Designing a minibinder for an Spx/MgsR family regulator

A cysteine sits in a loop of our target, an Spx/MgsR family transcriptional regulator from Aliidiomarina, at a site otherwise made of polar and charged residues. The binder is a helical miniprotein of 81 residues. All structures and binding outcomes here come from computer prediction rather than measurement.

Target: MTTVVFGIKNCDSVKKARRWLEQHDIAYEFSDFRDEQPNRERIHSWIEIVGLDTLVNKRSTTFRQLTPEQQQAQDIETWVELIEQQPTLIKRPLLKHDGRLTCGFKPAVYEDLFNV

Starting binder: HLSKEEKRILFEYVFDAVFRENAAYFERVLRGDVDPDNLVEVFEEYFKRKGIYTEELFDDFLDFFAKKIPKVKALYDYLNQ

Each mutant is made from the running best, initially the starting binder, and compared with it.

Problem. Is Asp37→Gly/Leu62→Phe a gain, a loss or neutral for predicted binding?

Solution. A large loss. In the binder's third helix, Asp37 rests against target Ser60, hydrogen-bonds to Thr61 and forms a salt bridge with Arg92. Binder Leu62, in the fourth helix, lies against target Arg59 and Arg64. The mutant cannot be placed reliably on the target. Glycine removes a carboxylate and phenylalanine adds bulk, and either could be responsible.

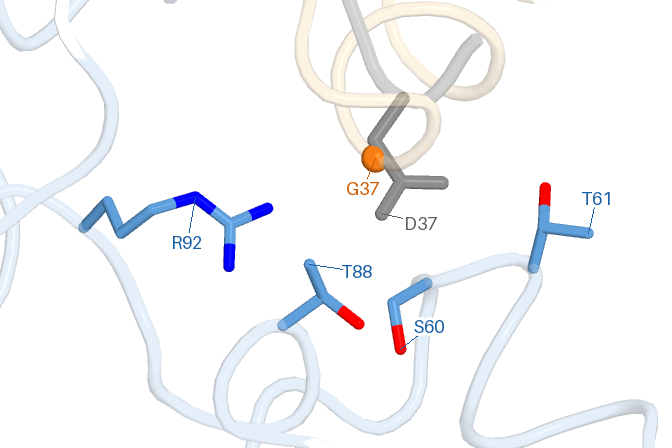
Asp37→Gly near target Ser60, Thr61 and Arg92, with the old side chain gray, the new one orange and target residues blue. In every panel, a dashed line is a polar contact in that particular model; the description keeps to bonds found in a majority of the models.

Problem. Relative to the running best, would Ala66→Asn be expected to raise or lower binding?

Solution. Lower it, most likely by a lot. Binder Ala66, in the fourth helix, nestles against target Thr61 and Arg64 while its backbone hydrogen-bonds to Gln65. With asparagine, no dependable bound structure emerges, which suggests too little room for a larger side chain.

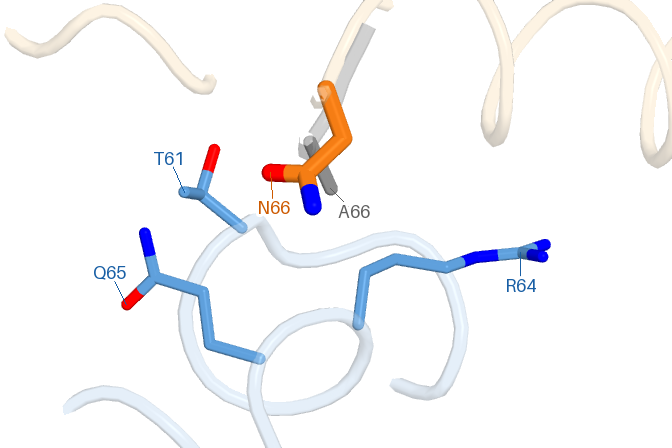
Ala66→Asn with target Thr61, Arg64 and Gln65.

Problem. In your opinion, does Val34→Ile/Ala66→Leu push predicted affinity up or down?

Solution. Far down. Binder Val34, in a loop, only grazes target Asn10, whereas Ala66 sits close against Thr61 and Arg64. The binding arrangement again becomes uncertain. Crowding by leucine would fit the asparagine result, although the isoleucine may contribute.

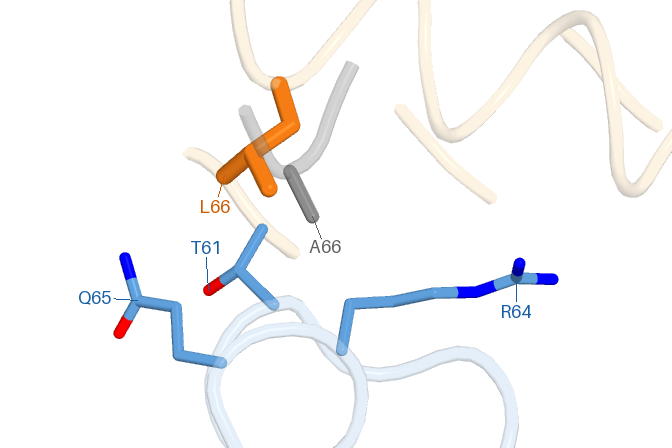
Ala66→Leu with target Thr61, Arg64 and Gln65.

Problem. How would you label Ala66→Ser for predicted binding: gain, loss or neutral?

Solution. Roughly neutral. Like alanine, serine fits against target Thr61 and Arg64 and keeps the backbone hydrogen bond to Gln65. Since a small polar residue is tolerated, size seems to matter more than polarity here. The starting binder remains the running best.

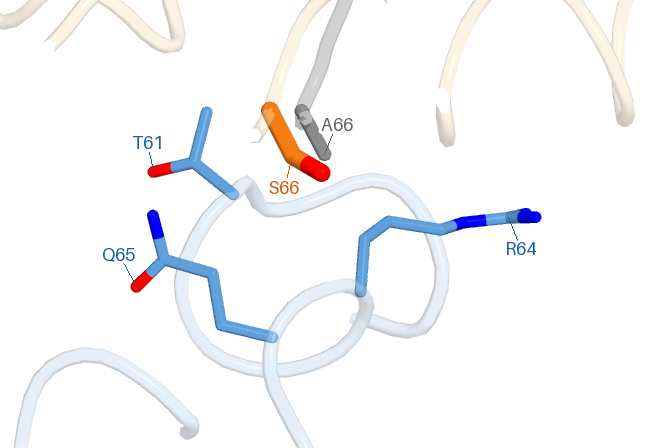
Ala66→Ser with target Thr61, Arg64 and Gln65.

Problem. Should Asp59→Asn/Leu62→Gly raise or lower expected binding?

Solution. Lower it, and sharply. Binder Asp59, in the fourth helix, holds target Arg64 through a salt bridge and a backbone hydrogen bond, while Leu62 covers target Arg59 and Arg64. The mutant finds no trustworthy placement. Asparagine removes a charge, and glycine removes packing surface and can loosen a helix, but their effects cannot be separated.

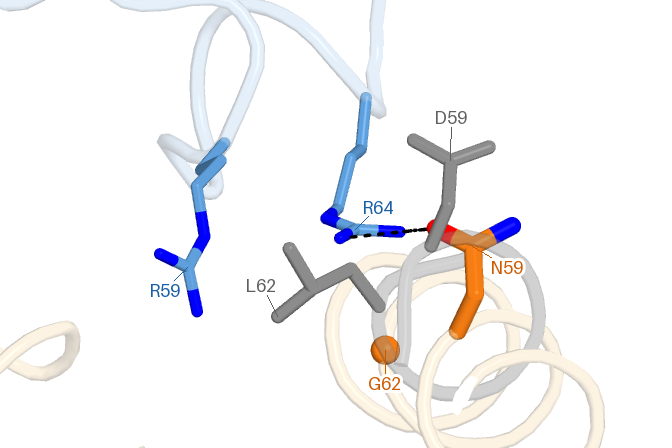
Asp59→Asn/Leu62→Gly with target Arg59 and Arg64.

Problem. Which way do you think Glu44→Arg moves predicted affinity?

Solution. Down. Binder Glu44, in the third helix, forms a salt bridge with target Arg59. Arginine makes no lasting contact, and binder Phe58 and Leu62 lose their packing against Arg59 as well. An acid at position 44 probably holds that arginine where these hydrophobic neighbors can reach it.

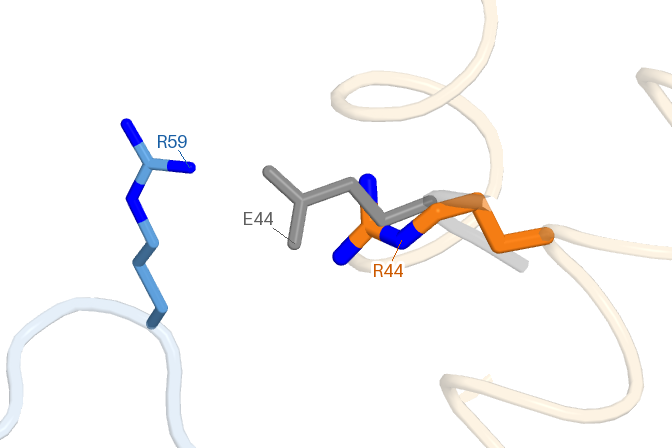
Glu44→Arg with target Arg59.

Problem. Does Glu44→Asp count as a predicted gain, a loss or neither?

Solution. A gain. Aspartate keeps the salt bridge with target Arg59, so the contacts alone do not explain the improvement. A shorter acid may give up less flexibility on pairing. This mutant becomes the running best, and Asp44 is carried forward.

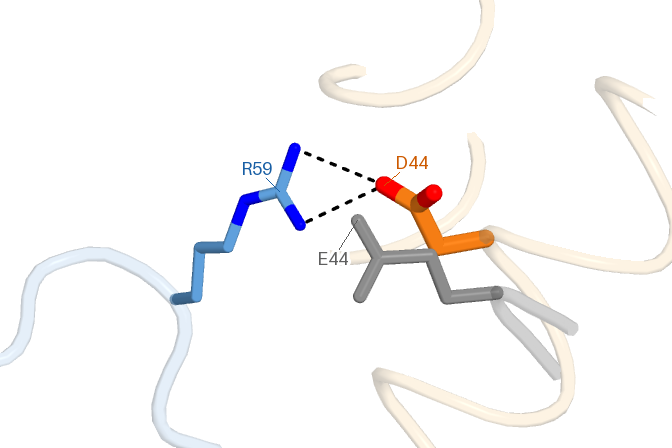
Glu44→Asp with target Arg59.

Problem. Compared with the running best, is Leu62→Met expected to strengthen or weaken binding?

Solution. Weaken it greatly. Leucine touches target Arg59 and Arg64, but methionine keeps only Arg64. The binder's loop also shifts: Gly32 and Asp35 lose their contacts with target Asn10, while Asp33 gains a backbone hydrogen bond to it. Leucine's branched shape may be what spans the arginines, a reading consistent with the earlier mutants carrying phenylalanine or glycine here.

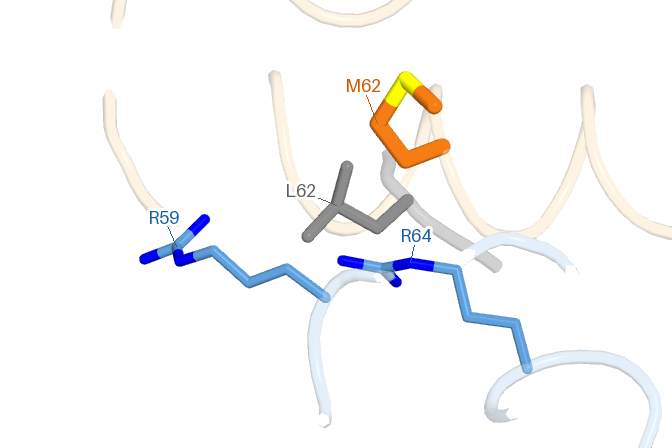
Leu62→Met with target Arg59 and Arg64.

Problem. What is your view of Asp37→Glu: does computed affinity go up or down?

Solution. Down, by a wide margin. Glutamate still touches target Ser60 and Thr61 and keeps the hydrogen bonding to Thr61, but it now merely leans on Arg92, without aspartate's salt bridge. The charge is unchanged, so the extra length probably misplaces the carboxylate.

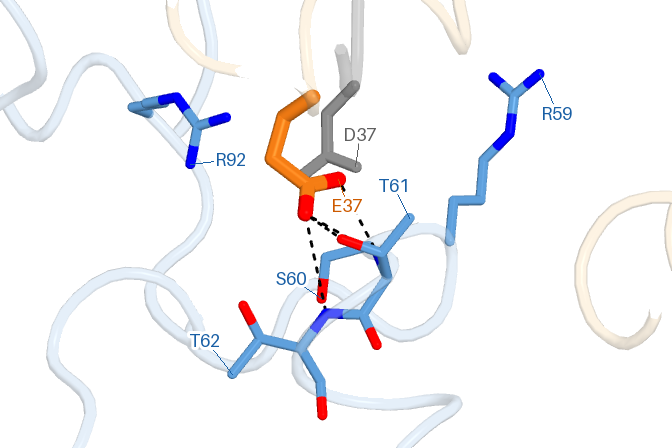
Asp37→Glu with target Ser60, Thr61 and Arg92.

Problem. Would you class Asp63→Val as a gain, a loss or neutral in modelled binding?

Solution. A heavy loss. Binder Asp63, in the fourth helix, forms a salt bridge with target Arg64, which valine hardly reaches. Binder Asp59 also loses its backbone hydrogen bond to Arg64, and binder Asn38 its hydrogen bond to the backbone of target Asn10. The aspartate seems to position Arg64 for other contacts.

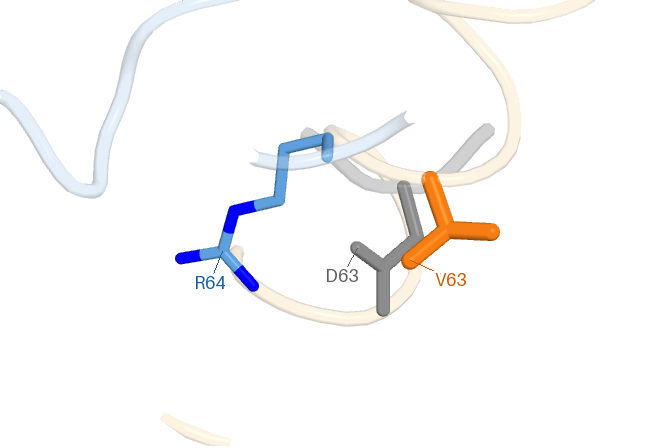
Asp63→Val with target Arg64.

Problem. Is Asn38→Ser expected to raise or lower binding relative to the running best?

Solution. Raise it, most likely. Binder Asn38, in the third helix, hydrogen-bonds to the backbone of target Asn10 and Asp12 and rests on Cys11 and Asp12. Serine keeps only the Asp12 contacts, while binder Asp33 gains a backbone hydrogen bond to target Lys15. The smaller side chain may let the adjoining binder loop settle more comfortably. Ser38 joins Asp44 in the new running best.

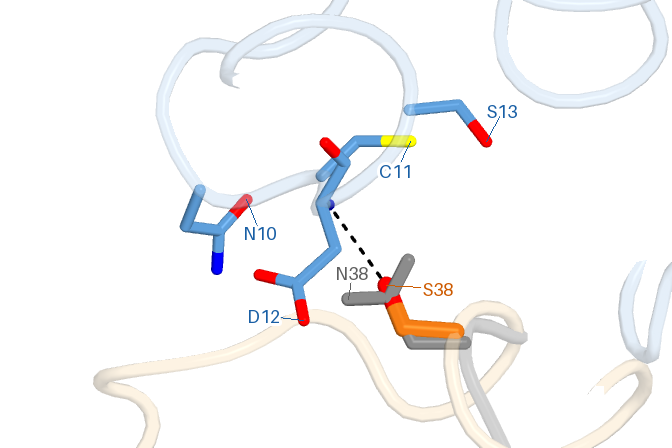
Asn38→Ser with target Asn10, Cys11 and Asp12.

Problem. Do you think Asp37→Asn sends predicted affinity up or down?

Solution. Steeply down. Asparagine keeps the contact with target Ser60 and the hydrogen bonding to Thr61, but loses the packing on Thr61 and the salt bridge with Arg92. A new salt bridge from binder Glu41 to target Arg59 does not compensate. Taken with the glutamate result, this suggests that position 37 needs both the charge and the length of aspartate.

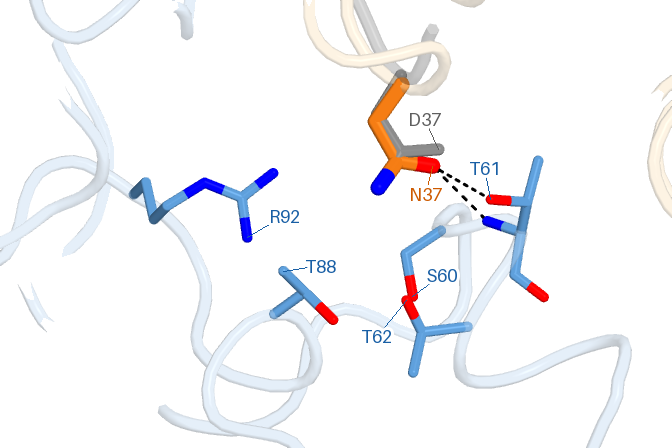
Asp37→Asn with target Ser60, Thr61 and Arg92.

Problem. Gain, loss or neutral: what is the binding prediction for Phe65→Glu?

Solution. A large loss. Binder Phe65, in the fourth helix, lies against target Thr61, which glutamate only brushes. Binder Asp37 also stops packing on Thr61, and binder Asp33 loses its backbone hydrogen bond to target Lys15. Despite the site's many positive charges, this spot appears to need a hydrophobic surface against the threonine.

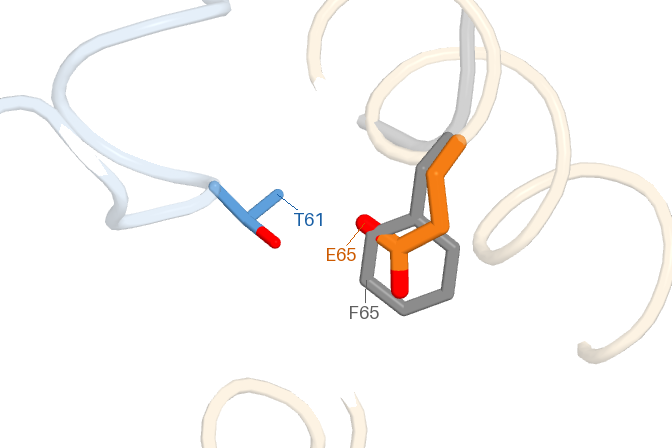
Phe65→Glu with target Thr61.

Problem. Would you expect Asp63→Glu to bind more or less tightly than the running best?

Solution. Less tightly, according to the prediction. The salt bridge with target Arg64 survives, but binder Asp59 loses its backbone hydrogen bond to that arginine, as it does with valine at position 63. Keeping the charge may explain the milder setback, while the longer side chain may hold Arg64 in a less useful position.

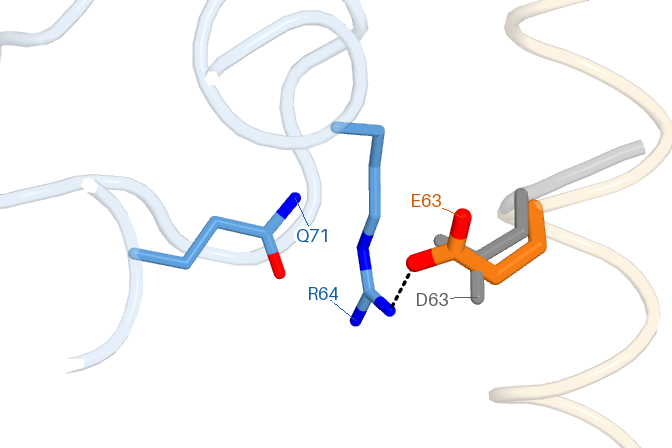
Asp63→Glu with target Arg64.

Problem. In your judgment, does Tyr25→His move modelled affinity up or down?

Solution. A long way down. Binder Tyr25, in the second helix, rests on target Asp12 and hydrogen-bonds to it. Histidine makes no persistent contact. Binder Ser38 also loses its hold on Asp12, and binder Asp35 its packing on target Asn10. Tyrosine's longer reach and hydroxyl group probably steady this whole edge of the interface.

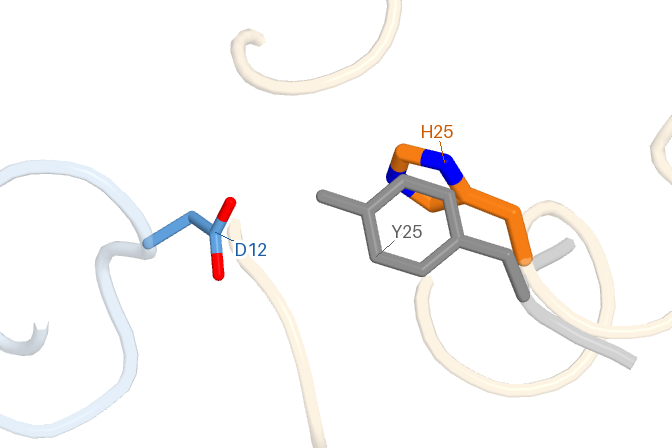
Tyr25→His with target Asp12.

Problem. Would you label Val40→Ile/Asp59→Ser a gain, a loss or neutral for predicted binding?

Solution. A gain. In the binder's third helix, Ile40 lies against target Arg59 as valine does, perhaps more snugly with its extra carbon. Binder Ser59 keeps the backbone hydrogen bond to target Arg64 and replaces the salt bridge with a hydrogen bond. Neither mutation can be credited alone, but a charge at binder position 59 is evidently dispensable in this setting. Both are carried forward.

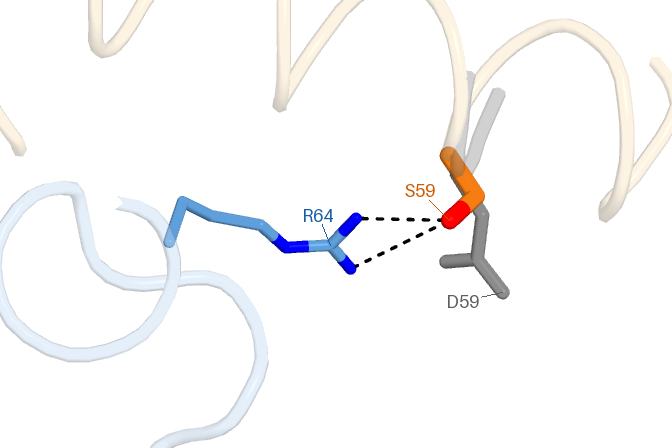
Asp59→Ser with target Arg64.

The best design overall is therefore Asn38→Ser/Val40→Ile/Glu44→Asp/Asp59→Ser. It is predicted to bind far better than the starting binder, and its interface is modelled with confidence.

Final binder: HLSKEEKRILFEYVFDAVFRENAAYFERVLRGDVDPDSLIEVFDEYFKRKGIYTEELFSDFLDFFAKKIPKVKALYDYLNQ

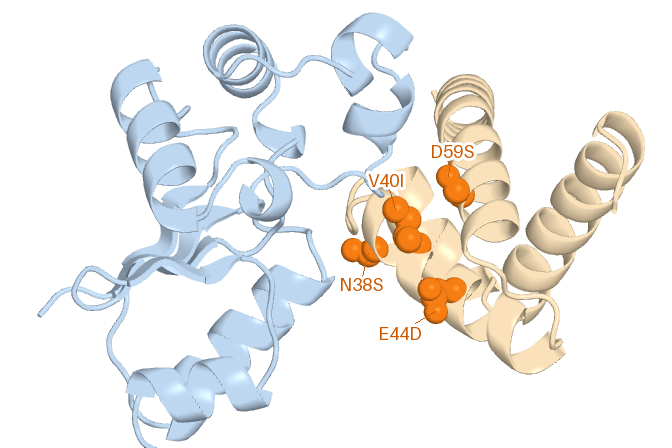
The final complex, with the target pale blue, the binder pale orange and side chains that differ from the start shown as orange spheres.

What does this target want from a binder? The predictions favor short, accurately placed acids facing its arginines: binder Asp37 for target Arg92, Asp44 for Arg59 and Asp63 for Arg64. Aspartate does better than glutamate at each of these positions. Binder Asp35 adds salt bridges with target Arg34 and Arg92 in the final model, though it is never mutated.

Around those charges, the predictions favor hydrophobic packing, with binder Ile40 and Phe58 on target Arg59, Leu62 spanning target Arg59 and Arg64, and Phe65 on target Thr61. Binder position 66 is best kept as small as alanine or serine. Target Asp12 is well served by a tyrosine at binder position 25 and a serine at 38, and serine also suits binder position 59, at least alongside Ile40.

The changes to avoid, on these predictions, are lengthening or neutralizing Asp37 or Asp63, putting a positive charge at 44, adding bulk at 66, and giving up Tyr25, Leu62 or Phe65. Even a chemically similar replacement can be costly when its reach or shape differs.